# A nanobody against the type III effector HopPmaJ(Pto)

The target is HopPmaJ(Pto) from Pseudomonadota, possibly a single domain of it: MTDFQQAQTEFLQQLEQDDHVFANTLAFIEQWYDFTPSAFQNGSVANAVDQNQGSCKVFALSQLLELTKEQTLQCFGEHYRDVLATPDVDNHHNLRRVLAEGTGNITFASFPLVVKA

The starting binder is a nanobody of 118 residues: QVKLEESGGGLVQAGGSLRLSCAASGRTFDSYELGWFRQTPGKERELVAAINFIGGSTHYADSVKGRFTISRDNAKSTVYLQMNSLKPEDTAVYYCAAKSLLDTGTYWGPGTQVTVSS

Predicted starting complex, target first:
Amino acid sequence: MTDFQQAQTEFLQQLEQDDHVFANTLAFIEQWYDFTPSAFQNGSVANAVDQNQGSCKVFALSQLLELTKEQTLQCFGEHYRDVLATPDVDNHHNLRRVLAEGTGNITFASFPLVVKA
Amino acid sequence: QVKLEESGGGLVQAGGSLRLSCAASGRTFDSYELGWFRQTPGKERELVAAINFIGGSTHYADSVKGRFTISRDNAKSTVYLQMNSLKPEDTAVYYCAAKSLLDTGTYWGPGTQVTVSS
């Protein structure tokens, strides 16, 4: 088992834990992937190349690893938990759209993640 | 959702050094990319330096490369700009900025004046 395969397995197990935080997801991505900012569409939520690039990273990771809706939301850690606790707040539009509609209809101007060599 | 306050500005002779600090309060400091901008009267703010959420990746304007260093201490919720070999053209108001990774919006501090005398 390669170091990357082991790290991926551990990351997926950590997603289920109550103490998973968004910084853990970002650190995993930064360790194993090169990121290039991209505009992206998440259903009806449009994101310019200089907007919401943390969501851009998670959604690209979700497609590469074929994550479920729940796993994708869990990547956001404390922000997912906050969205669940605050159903009437008008923030985190990308998370709230995925919570309501799932991970379908997410497209990128240029795919933003490449596994490091 | 984050409040920023700069400190460490002042008057310095050309060739001198200053260290700017930006203290952050509020939620989830490590979910922000942080940066320093500067502005002279009548001009647009320009990016000086930026640092990612964990401090591993930095970016600098060409005019400051090799002279300025950005760093962050997430435990103290603070970002720093070490400015060495200062020049009169570095004279400006310096602003700390935080860009959310998950929402649209940039948060700005009130700015600190840096004046470099010849």

The site on the target combines helical residues (Phe22, Ala23, Leu26, Ala27, Glu30, Gln53 to Ser55, Phe76, Glu78, His79 and Asp82) with loop residues (Asp50 to Asn52, Asn91 and His92). The nanobody's CDR1 lies by Glu78, His79 and Asp82, its CDR2 by Leu26 and Glu30, and its CDR3 by Phe22, both histidines and the stretch from Asp50 to Ser55. Numbering is sequential along each chain and follows no antibody scheme.

All structures and binding changes here are computed rather than measured, and reflect how a prediction rates each variant's interface. Each mutant is made from, and compared with, the best design so far, called the reference.

## S31L

Ser31 in CDR1 hydrogen-bonds to the target's His79. With leucine in its place, the mutant scores far below the starting design. It has no reliably modelled pose, so the cause is uncertain, but leucine lacks the hydroxyl and may be too bulky here.

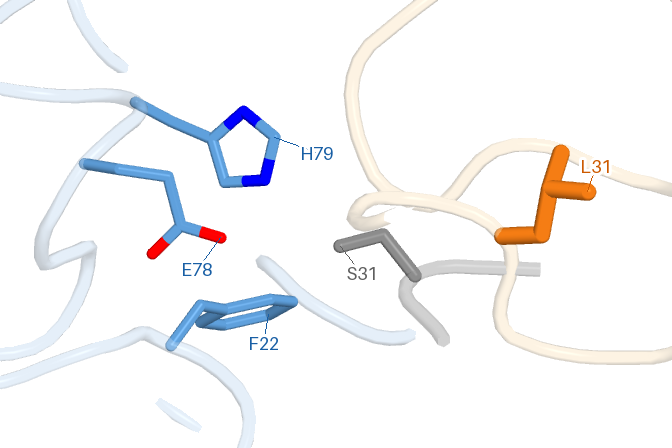
S31L, laid onto the earlier design's pose, with the old side chain gray, the new one orange, and target Phe22, Glu78 and His79 blue. In every panel, a dashed line is a polar contact in that particular model; the description keeps to bonds found in a majority of the models.

## L102A

Leu102 in CDR3 nestles among the target's Phe22, Gly54, Ser55, Phe76, His79 and His92. Shortening it to alanine is predicted to destabilize the complex greatly, and the binder can no longer be placed with confidence. A methyl group probably leaves this largely aromatic pocket unfilled.

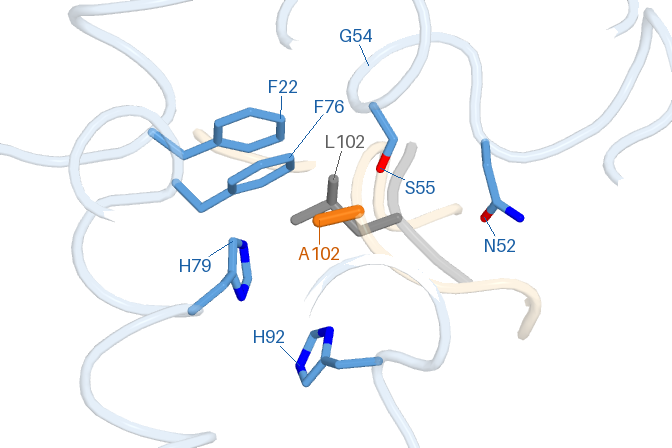
L102A with target Phe22, Phe76, His79 and His92.

## I54N

Ile54 in CDR2 rests against the target's Glu30. The asparagine mutant is a much better predicted binder and becomes the reference. Asn54 only grazes Glu30, so no new bond explains the gain. A polar amide may simply be a better neighbor for a carboxylate, which prefers water to hydrocarbon.

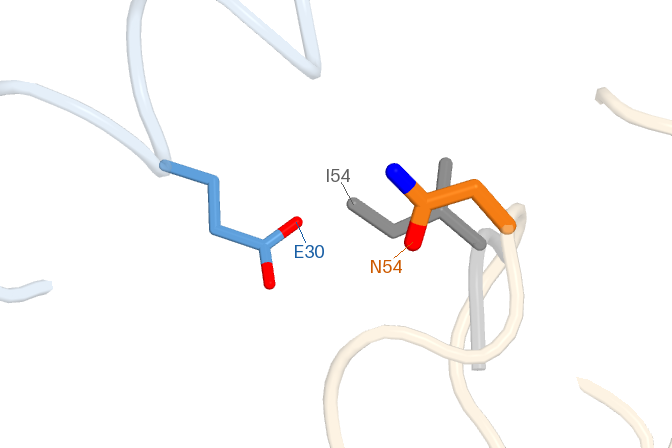
I54N beside target Glu30.

## D30N

Asp30 in CDR1 lies close to the like-charged Glu78 of the target. The predicted effect of replacing it with asparagine is strongly negative. Asn30 makes no lasting contact with the target. Removing a repulsion would ordinarily help, and the contacts do not explain the loss.

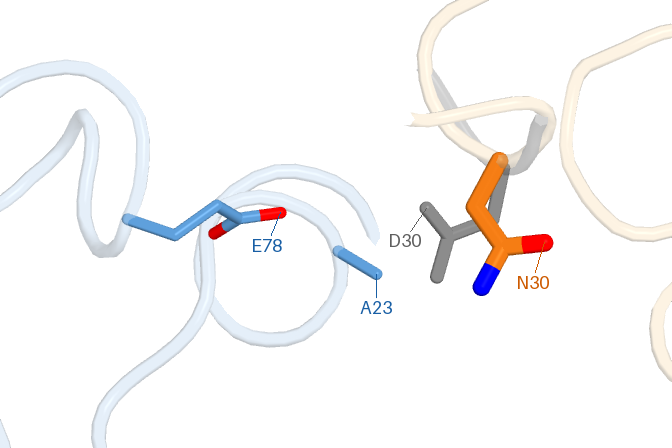
D30N with target Ala23 and Glu78.

## D30L and D103S

This mutant replaces both Asp30, near target Glu78, and Asp103 in CDR3. Asp103 lies against target His92 and hydrogen-bonds to its side chain and backbone, while its own backbone bonds to target Asn52.

The pair scores far below the reference. Leu30 meets target Ala23, and Ser103 retains backbone bonding to target Asn52 but loses His92. That loss may matter, although the two changes cannot be judged separately here.

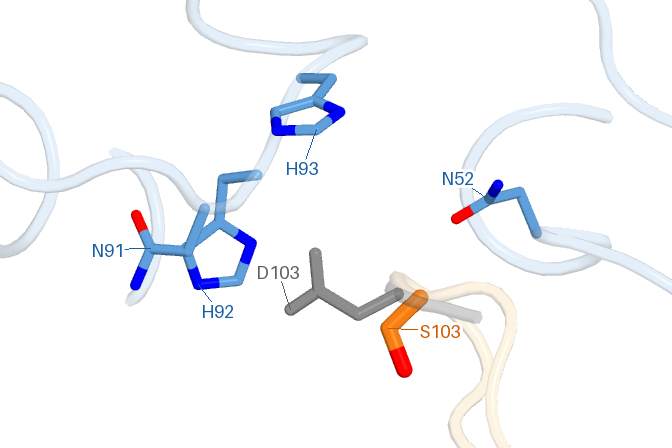
D103S with target Asn52, Asn91, His92 and His93.

## S57N

Ser57 in CDR2 has no persistent contact with the target. Asparagine leaves predicted binding essentially unchanged and is not carried forward. It makes no regular contact either, which suggests that this position lies outside the working interface.

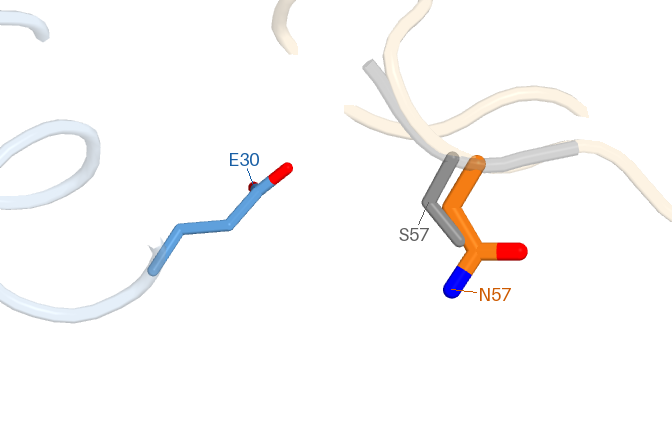
S57N with target Glu30.

## D103A

Here Asp103, the partner of target His92 and Asn52, changes alone. The alanine mutant is a poorer predicted binder. Backbone bonding to target Asn52 survives, but the His92 contacts disappear, so the carboxylate's hold on that histidine appears to contribute.

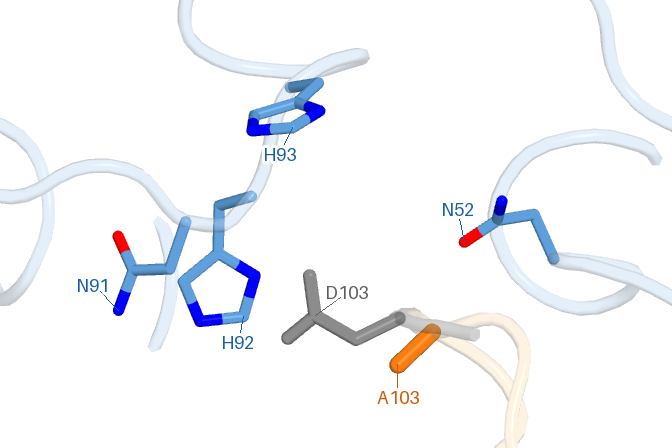
D103A with target Asn52, Asn91, His92 and His93.

## N52R

The binder's Asn52, in CDR2, hydrogen-bonds to target Glu30. Arginine here is predicted to destabilize the complex severely.

Despite its complementary charge, Arg52 finds no stable partner. Binder Asn54 bonds to Glu30 instead, and Leu101 gains a backbone bond with target Gln53. Meanwhile Asp30 moves away from target Glu78, Leu102 loses target His92, and Asp103 loses a hydrogen bond to that histidine. The long side chain seems to shift the whole binder.

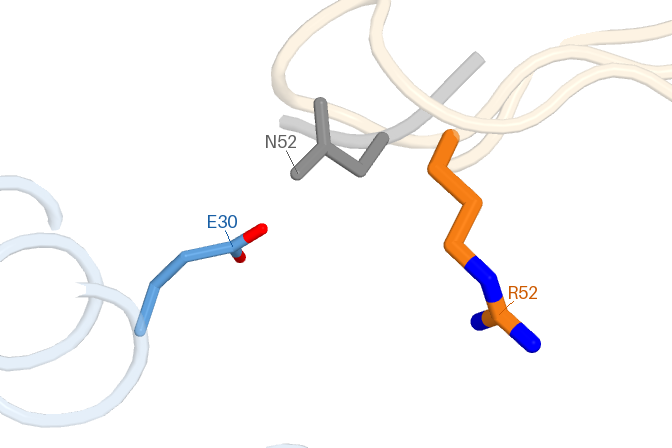
N52R beside target Glu30.

## S31M

In the current reference, Ser31 touches target Phe22 as well as bonding to His79. Methionine scores far below it. Met31 only brushes His79, and the binder's Lys99 loses its bond to the backbone of target Asp50. Together with the leucine result, this suggests a tight spot suited to a small hydrogen-bonding side chain.

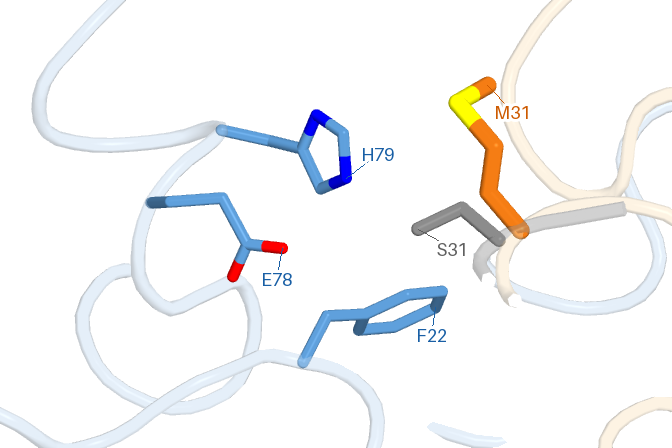
S31M with target Phe22, Glu78 and His79.

## K99H

Lys99 in CDR3 hydrogen-bonds to the backbone of target Asp50. With histidine, the predicted effect is negative. His99 keeps that bond, but the binder's Asp103 loses one to target His92. Lysine's reach or positive charge may help hold CDR3 in position.

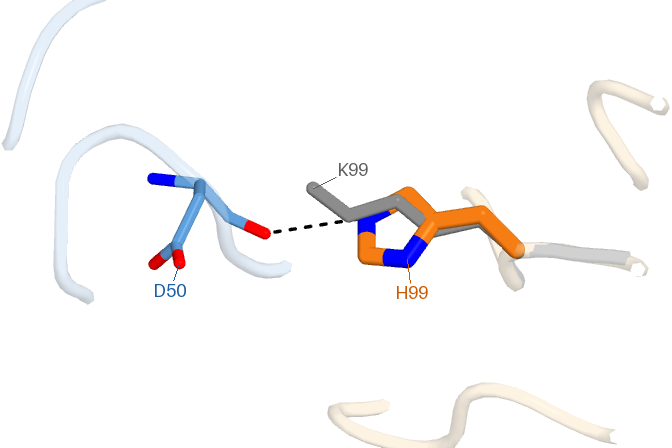
K99H beside target Asp50.

## D103E

Asp103 holds target His92 and, through its backbone, target Asn52. Lengthening it to glutamate is predicted to stabilize the complex, and this mutant becomes the reference. Glu103 preserves those interactions and also lies against target Asn91. The extra methylene probably improves the fit along this loop while retaining the carboxylate that alanine and serine lack.

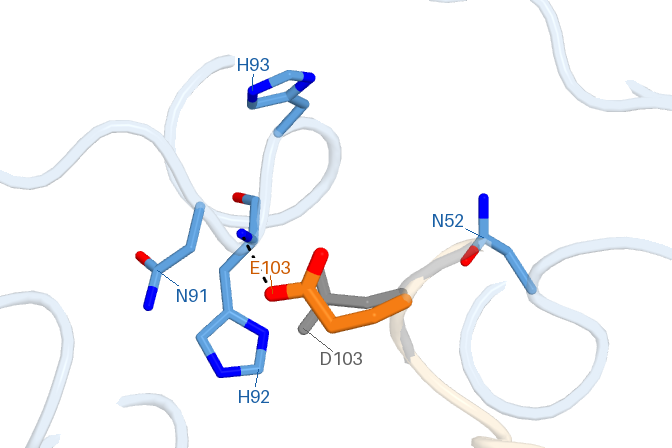
D103E with target Asn52, Asn91, His92 and His93.

## T28R

Thr28 in CDR1 leans on target His79. The arginine mutant scores level with the reference and is not retained. Arg28 contacts target Glu78 and His79 and forms a salt bridge with Asp82. The cost of ordering and desolvating a long charged side chain may offset these additions.

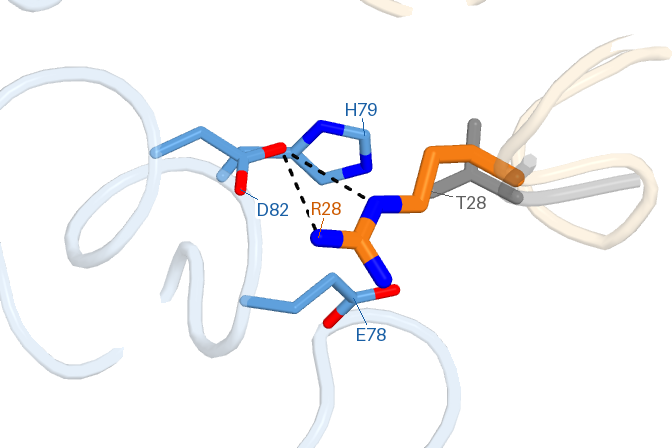
T28R with target Glu78, His79 and Asp82.

## N54V

Asn54 makes only glancing contact with target Glu30. The valine mutant is a much poorer predicted binder. Val54 also just skims Glu30, but binder Ser31 loses target Phe22, and binder Phe53 loses target Ala23 and Ala27. Valine and isoleucine are both nonpolar and β-branched, and either property could disturb how CDR2 settles beside the glutamate.

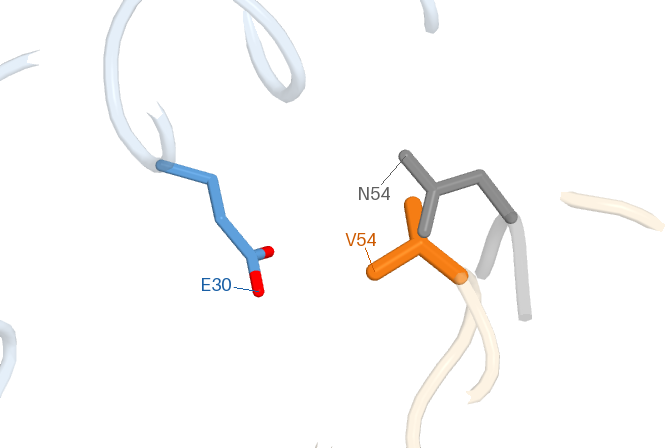
N54V beside target Glu30.

## T28S and T104I

Thr28 contacts target His79, while Thr104 in CDR3 lies against target Gln51 and bonds through its backbone to target Asn52. Changed together, to serine and isoleucine respectively, they give a mutant that scores above the reference and replaces it.

Ser28 hydrogen-bonds to target Glu78, and Ile104 keeps the Gln51 contact without the backbone bond. Either the new polar contact or altered packing could be responsible, since neither change is tested alone.

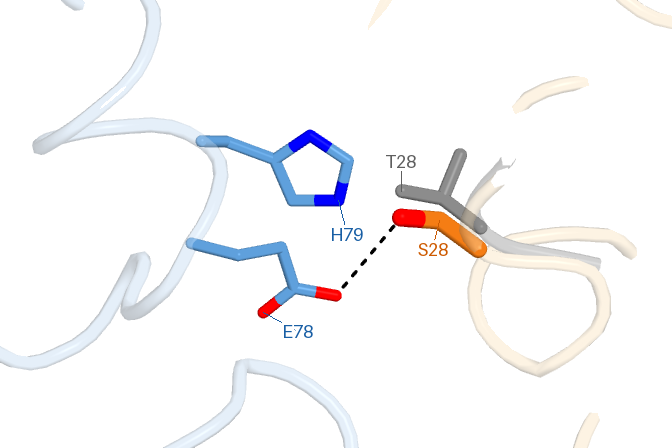
T28S with target Glu78 and His79.

## D30Y

Asp30 now touches target Ala23 and remains close to Glu78. Tyrosine is predicted to destabilize the complex. Tyr30 still meets Ala23, but the binder's Asn52 loses its bond to target Glu30. Every mutant lacking Asp30 scores lower, even with the similarly sized asparagine. The carboxylate may help shape the binder's loops, although the contacts do not establish this.

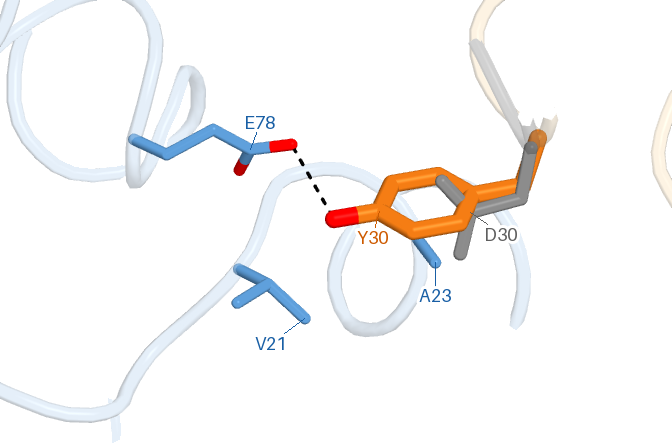
D30Y with target Val21, Ala23 and Glu78.

## R27K and K99L

Arg27 in CDR1 forms a salt bridge with target Asp82, and Lys99 bonds to the backbone of target Asp50. The predicted effect of changing both is strongly negative, and no dependable pose emerges. Lysine keeps the charge at 27 with a different geometry, while the leucine side chain at 99 cannot hydrogen-bond. Either change, or both, could account for the loss.

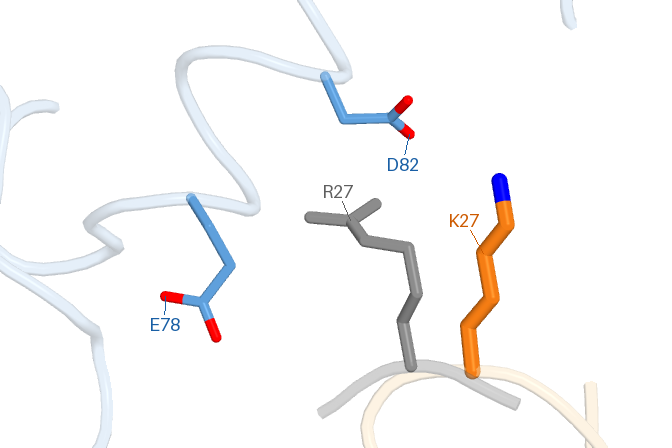
R27K with target Glu78 and Asp82.

## L102I

Leu102 occupies the pocket formed by target Phe22, Gly54, Ser55, Phe76, His79 and His92. Its isomer scores about the same, and leucine stays.

Ile102 keeps the aromatic contacts but loses Gly54 and Ser55. Binder Leu101 gains a backbone bond with target Ser55, and Glu103 loses target Asn91. Given the alanine result, the pocket seems to need nonpolar volume more than an exact shape.

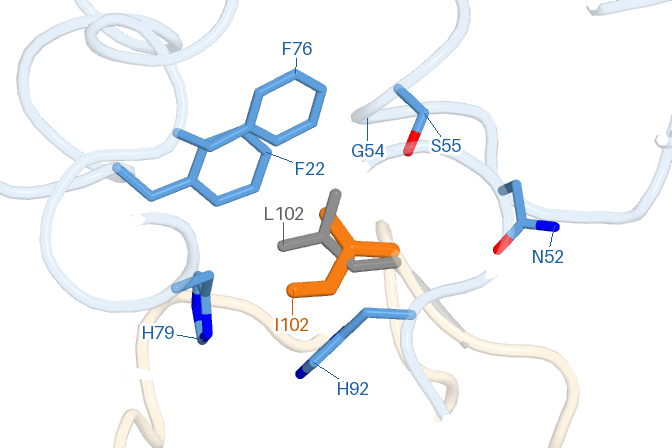
L102I with target Phe22, Phe76, His79 and His92.

## I104P

Ile104 rests on target Gln51. Proline is neutral in its predicted effect and is not adopted. Pro104 touches target Gln51 and Asn52 only lightly, suggesting that close packing here is dispensable.

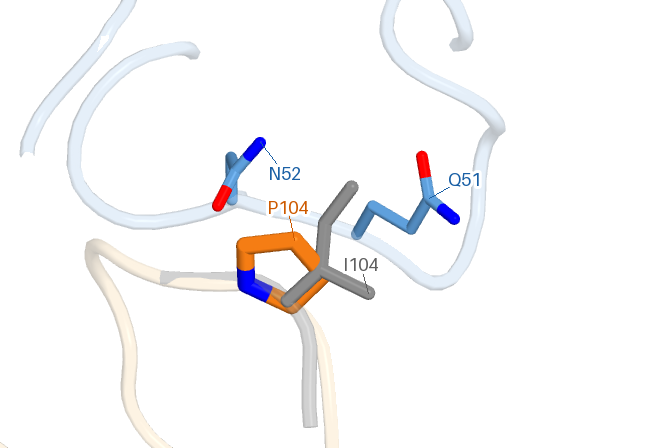
I104P with target Gln51 and Asn52.

## The final design

The best design carries T28S, I54N, D103E and T104I: QVKLEESGGGLVQAGGSLRLSCAASGRSFDSYELGWFRQTPGKERELVAAINFNGGSTHYADSVKGRFTISRDNAKSTVYLQMNSLKPEDTAVYYCAAKSLLEIGTYWGPGTQVTVSS

It is a much better predicted binder than the start, and its interface is modelled with confidence.

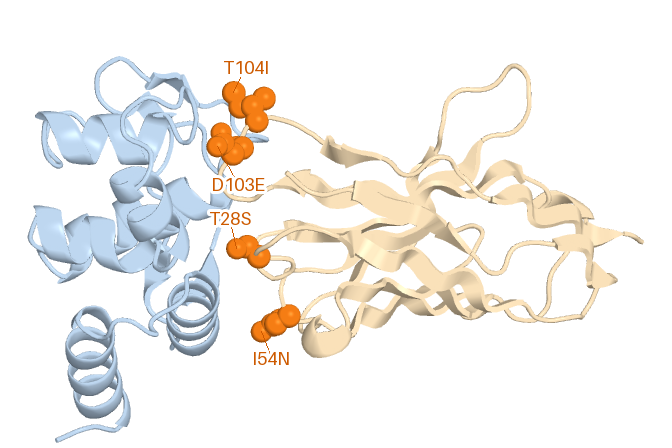
The final complex, with the target pale blue, the binder pale orange, and side chains that differ from the start as orange spheres.

## What this target wants from a binder

In CDR3, the predictions favor leucine or isoleucine at 102, filling the pocket of target Phe22, Phe76, His79 and His92. Beside it, Leu101 covers target Phe22 and bonds to the backbone of Gly54, though it is never varied. Position 103 does best with a carboxylate against target His92, preferably glutamate, and lysine is favored at 99, by target Asp50.

In CDR1, they favor a small serine at 31, bonded to target His79, and aspartate at 30 despite the nearby target Glu78. Arg27 pairs with target Asp82 and seems worth keeping, although its role is not isolated. In CDR2, they favor asparagine at both 52 and 54 near target Glu30, with Phe53, also unvaried, resting on target Leu26 and Ala27. Positions 28, 57 and 104 appear more tolerant, with Ser28 and Ile104 favored as a pair.

The predictions argue against bulk at binder position 31, branched nonpolar residues at 54, and truncation at 102 or 103. They also caution against choosing by charge alone, since removing the acid at 30, or placing arginine at 28 or 52 near the target's acids, brings no predicted gain.